Side-chain substitutions in a minibinder against a Nitrospirota STAS domain-containing protein

Target, a STAS domain-containing protein from Nitrospirota (possibly one domain of it): MSKCITFKDELTIDDLLNNARSLWGELMRYDELTVDISAVKKVDVAAIQMLIATKKECEASGKNLIIRSSGKINEMMSFIGLKL

Starting minibinder, 93 residues: MEVVEIPKDEIEDGQKIEVERDNGDIILIEIEIKEITETSLRLIINLFDVTKGKPSIIELIYKDGKLTVKDLEKSPIPVVVFYKDGILTIIVF

In silico complex, binder last:
Amino acid sequence: MSKCITFKDELTIDDLLNNARSLWGELMRYDELTVDISAVKKVDVAAIQMLIATKKECEASGKNLIIRSSGKINEMMSFIGLKL
Amino acid sequence: MEVVEIPKDEIEDGQKIEVERDNGDIILIEIEIKEITETSLRLIINLFDVTKGKPSIIELIYKDGKLTVKDLEKSPIPVVVFYKDGILTIIVF
């Protein structure tokens, strides 16, 4: 079964530890995880790292990760030089 | 997941930290200082999965309030590194 986790407004270093704990908890419970950041208006390098780490863990454990993004967030990730 | 927090004034060149992931894998973290000034920090963070024999080398650069993390996407170890409010944080998933 799957779970959808939605972030809104800001996904940044300021709340990263709590968000990482939440994502990790859901990863342990579900075989498919959708992380929806399409409504996020601000991301930083730390948040993108969290998403990359989640993706790698899903790949290693055979879990399916779906990231729903936006054009704005994709541009910011490109500018920072990190890819999902 | 494991969280390591080190205040800037406690970071030492060649510092080693061992963490155990929830799956039992042992990760050795070694920090190399490339530059520390009043306003900047440049570190090489070496992570080695002792259990699986997989290395990871990540460079963290903090300058003028801006964080850059290089080679993170190449790491086989799922990790987050950042520096905020004088504290280096390493999260190992």

The site was mostly helical. Binder strand 7, including Val80, Phe82 and Lys84, lay across target Ile13, Leu16, Ala46, Gln49 and Met50. Binder Met1, Asp22 and Phe93 gathered around target Trp24, while a binder loop offered backbone hydrogen bonds to target Lys56.

Every structure and binding outcome here was a computational prediction, and none was measured. Each mutant was made from the best design so far, the incumbent, and compared with it. All substitutions were in the binder.

1. The substitution p.Glu73Asp left the modelled interaction about as strong as before. This loop residue hydrogen-bonded to target Lys56 through its backbone, which probably explains why a shorter side chain was tolerated. The starting design remained the incumbent.

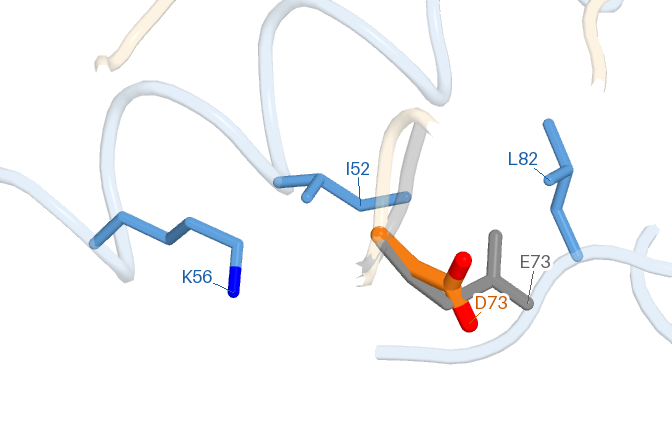
Close-up of p.Glu73Asp, with the old side chain in gray, the new one in orange, and target Ile52, Lys56 and Leu82 in blue. Throughout, dashed lines are the polar contacts of just the one model drawn; the description keeps to bonds found in a majority of the models.

2. With p.Met1Phe, predicted strength hardly moved, and methionine stayed. At the binder's N-terminus, both side chains rested against target Ala20, Arg21 and Trp24, suggesting that either hydrophobic group suited this patch. Binder Phe93 gained contact with target Ala20, while binder Val3 lost target Leu17.

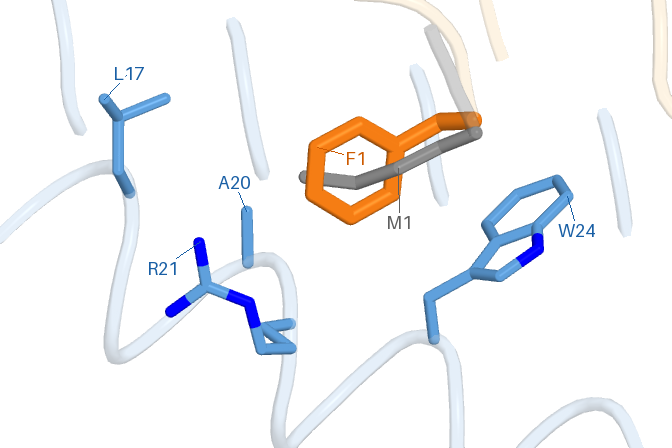
The p.Met1Phe substitution beside target Leu17, Ala20, Arg21 and Trp24.

3. Introducing p.Gln15Met made the modelled interaction stronger, and this mutant became the incumbent. Neither residue at this strand 2 position touched the target consistently, so the contacts did not explain the gain.

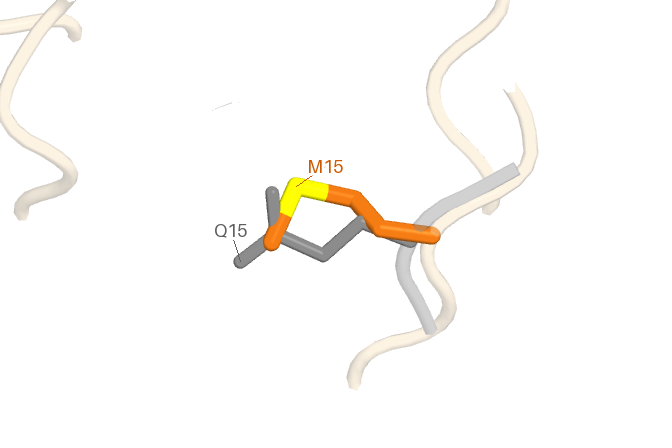
Close-up of p.Gln15Met, with no target residue near enough to draw.

4. The p.Pro78Arg mutant had a weaker modelled interaction and was dropped. The loop proline had rested on target Ala53. Arginine also reached target Trp24, Lys56 and Glu57, forming a salt bridge with the glutamate. However, binder Arg21 lost its own bridge to that residue, and target Trp24 lost its packing with binder Met1 and its hydrogen bond with binder Asp22. The new contacts apparently displaced more useful ones.

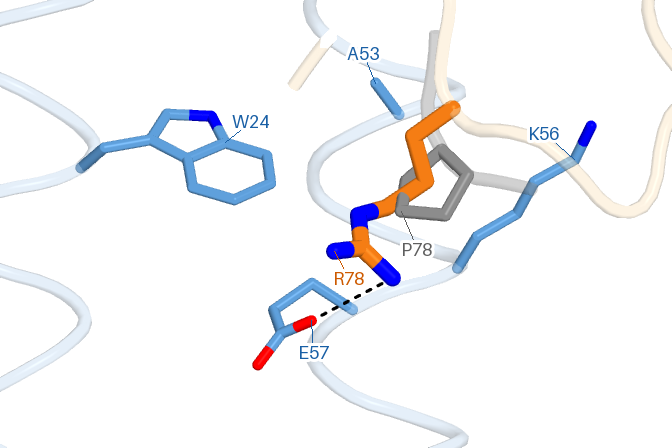
The p.Pro78Arg substitution with target Trp24, Ala53, Lys56 and Glu57.

5. After p.Asp22Val, the modelled interaction was essentially unchanged, and the incumbent stood. The loop aspartate had hydrogen-bonded to target Trp24, whereas valine made no lasting contact. Among other shifts, binder Met1 also left that tryptophan, and binder Val80 gained target Ala46. The hydrogen bond therefore seemed dispensable.

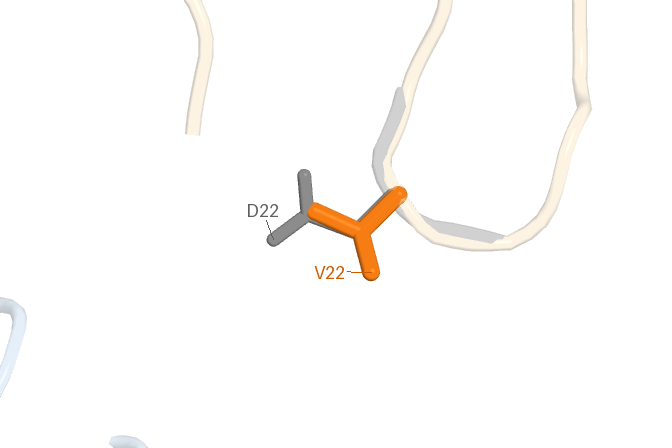
Close-up of p.Asp22Val, with the old binder laid onto the new pose and no target residue near enough to draw.

6. The substitution p.Lys84Ile weakened the modelled interaction and was not kept. On strand 7, lysine had leaned on target Ile13 and formed a salt bridge with target Asp14; isoleucine retained only the packing. Target Trp24 also lost its contact with binder Met1 and its hydrogen bond with binder Asp22, although the previous mutant had tolerated both losses.

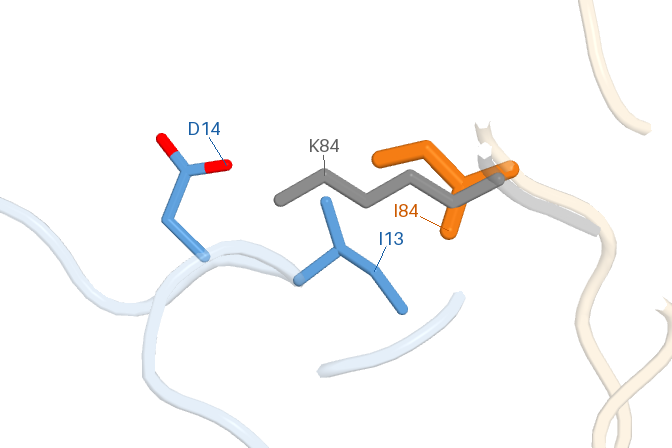
The p.Lys84Ile substitution beside target Ile13 and Asp14.

7. At the same position, p.Lys84Leu made no appreciable difference to predicted strength, so lysine stayed. Leucine likewise kept target Ile13 and gave up the salt bridge, but disturbed nothing else. Loss of the bridge alone thus could not account for the isoleucine result. Isoleucine, which branches nearer the backbone, may have fitted less well.

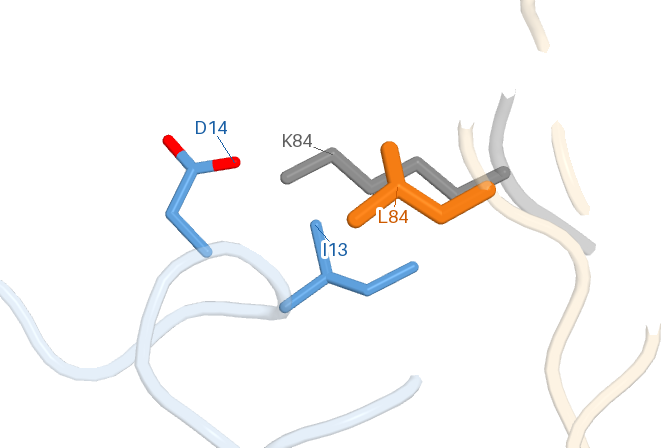
The p.Lys84Leu substitution beside target Ile13 and Asp14.

8. With p.Arg21Lys, the modelled interaction got weaker, and the incumbent was retained. Arginine on binder strand 2 had formed a salt bridge with target Glu57, but lysine found no steady partner despite having the same charge. Arginine's longer reach and broad guanidinium group probably mattered. Elsewhere, binder Pro78 gained target Lys56 and binder Leu72 lost target Ile52.

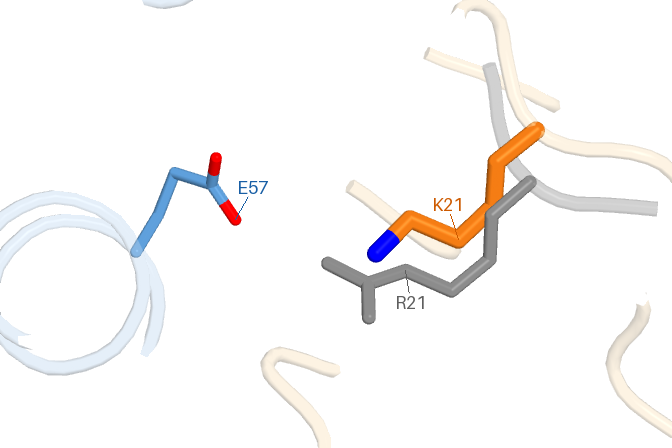
Close-up of p.Arg21Lys with target Glu57.

9. The p.Pro78Leu mutant showed a much weaker modelled interaction and was discarded. Proline had sat against target Ala53, but with leucine the binder could not be placed reliably, leaving no new contacts to interpret. Proline's compact ring restricts the backbone and may have held this loop in shape.

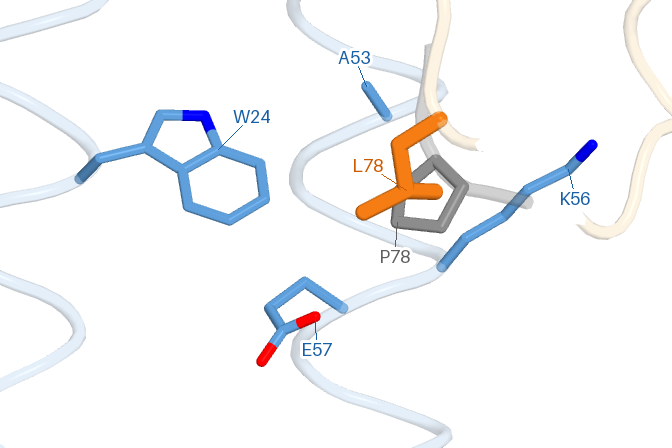
The p.Pro78Leu substitution with target Trp24, Ala53, Lys56 and Glu57.

10. Introducing p.Pro78Met greatly weakened the modelled interaction, so proline remained. The binding arrangement was again uncertain. Charged, branched and flexible nonpolar replacements had all fared worse, suggesting that the spot facing target Ala53 called for proline's small size, its rigidity, or both.

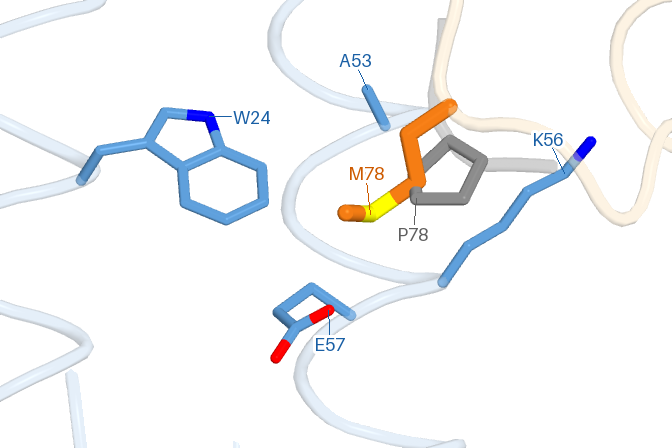
Close-up of p.Pro78Met with target Trp24, Ala53, Lys56 and Glu57.

11. After p.Met1Arg, the modelled interaction was far weaker, and the mutant was set aside. Methionine had covered target Ala20, Arg21 and Trp24, whereas arginine yielded no trustworthy complex. A positive charge plausibly suited neither the nonpolar surface nor the target's own arginine.

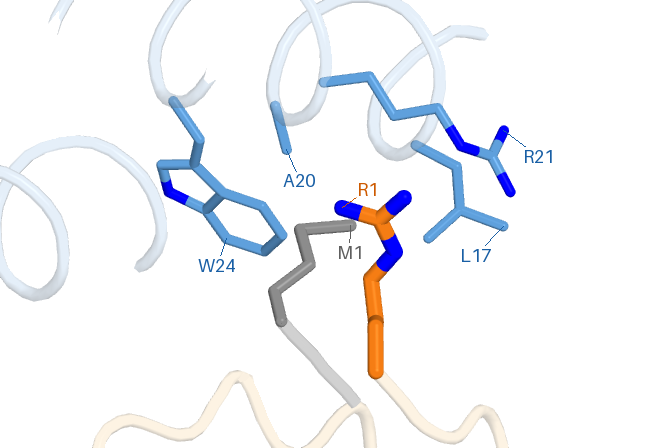
The p.Met1Arg substitution beside target Leu17, Ala20, Arg21 and Trp24.

12. The substitution p.Val80Thr caused a large drop in predicted strength and was rejected. Valine on strand 7 had nestled against target Gln49 and Met50; with threonine, no dependable binding mode emerged. The two residues are nearly the same shape, so the likely cost was burying a hydroxyl group where a methyl had been.

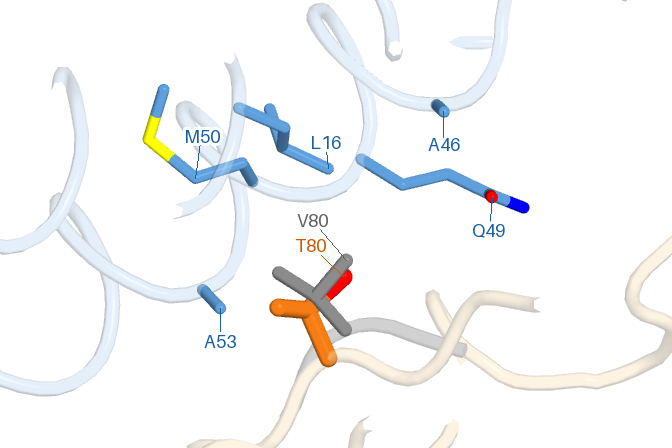
Close-up of p.Val80Thr with target Leu16, Ala46, Gln49, Met50 and Ala53.

13. With p.Met1Trp, the modelled interaction weakened, and methionine was kept. Tryptophan still touched target Ala20 and Arg21 but missed target Trp24. Binder Asp22 lost its hydrogen bond to that residue, and binder Ile91 lost contact with target Leu17. Since phenylalanine had been tolerated, the trouble was probably bulk rather than aromatic character.

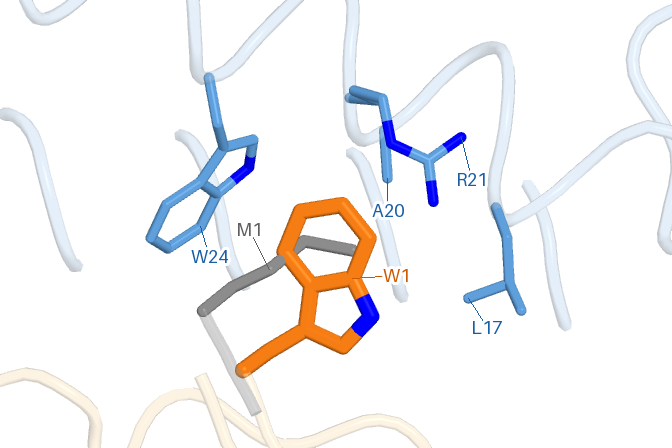
The p.Met1Trp substitution beside target Leu17, Ala20, Arg21 and Trp24.

14. The p.Tyr83Ile mutant had a much stronger modelled interaction and became the incumbent, carrying p.Gln15Met with it. Both residues at this strand 7 position only grazed target Ile13. Binder Leu72 even lost target Ile52, and binder Glu73 lost its backbone bond to target Lys56, so the contacts did not explain the gain. Isoleucine might have helped settle the binding strand within the binder's own fold.

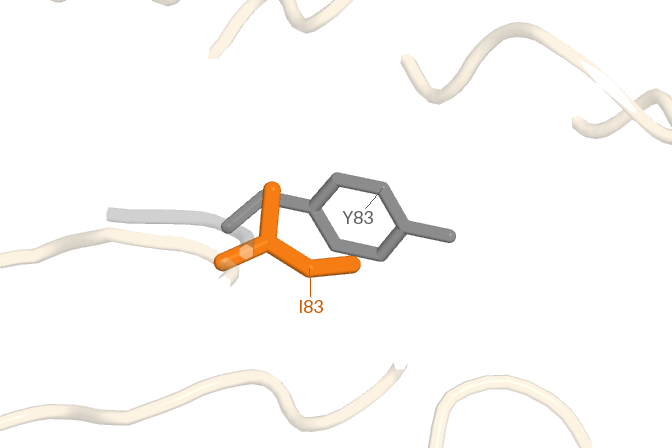
Close-up of p.Tyr83Ile, with no target residue near enough to draw.

15. Introducing p.Leu72Phe strengthened the modelled interaction, and it joined the two retained substitutions in a new incumbent. The loop leucine had been packing only against target Gln49. Phenylalanine added target Val45, Ile48, Ile52 and Leu82 while keeping the backbone bond to target Lys56, so its broad ring seemed to cover a hydrophobic patch that leucine had underused. Binder Glu73 also regained its bond to that lysine and binder Lys84 packed against target Asp14, although binder Phe93 lost target Ala20.

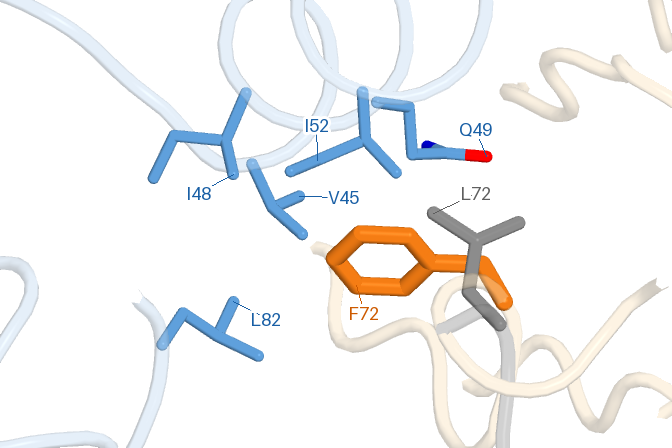
The p.Leu72Phe substitution with target Val45, Ile48, Gln49, Ile52 and Leu82.

16. After p.Arg21Phe, the modelled interaction got weaker, and the incumbent stood. Phenylalanine could not form the salt bridge to target Glu57 and made no persistent contact in its place. Binder Asp22 and Phe93 also parted from target Trp24 and Thr54, respectively. Like the lysine result, this pointed to a specific role for arginine.

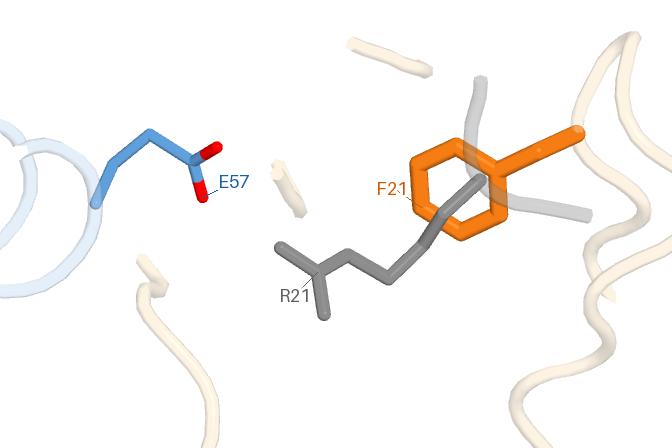
Close-up of p.Arg21Phe with target Glu57.

The best design overall combined p.Gln15Met, p.Tyr83Ile and p.Leu72Phe. Its modelled interaction was far stronger than that of the starting design, and its interface was predicted with confidence.

Final sequence: MEVVEIPKDEIEDGMKIEVERDNGDIILIEIEIKEITETSLRLIINLFDVTKGKPSIIELIYKDGKLTVKDFEKSPIPVVVFIKDGILTIIVF

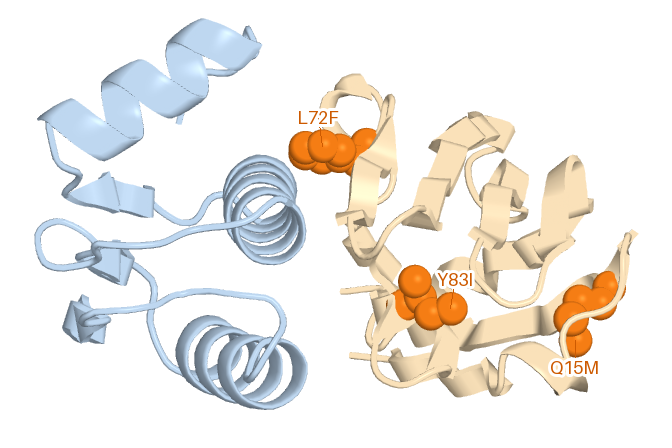
The whole final complex, with the target in pale blue, the binder in pale orange, and side chains that differ from the start as orange spheres.

Against this target, the predictions favored a nonpolar centre on the binder: Val80 against target Gln49 and Met50, compact Pro78 against target Ala53, and an aromatic ring at position 72 over target Val45, Ile48, Ile52 and Leu82. Binder Val69, Phe82 and Phe93 also lined the interface but were never varied. Around this centre, the predictions preferred methionine or phenylalanine at binder position 1 and arginine at binder position 21, paired with target Glu57. They also favored binder Met15 and Ile83, which made little or no direct contact.

The predictions tolerated aspartate at binder position 73, valine at 22 and leucine at 84. The binder changes they argued against were a hydroxyl at 80, larger replacements for Pro78, arginine or tryptophan at 1, isoleucine at 84, and giving up Arg21, even for lysine.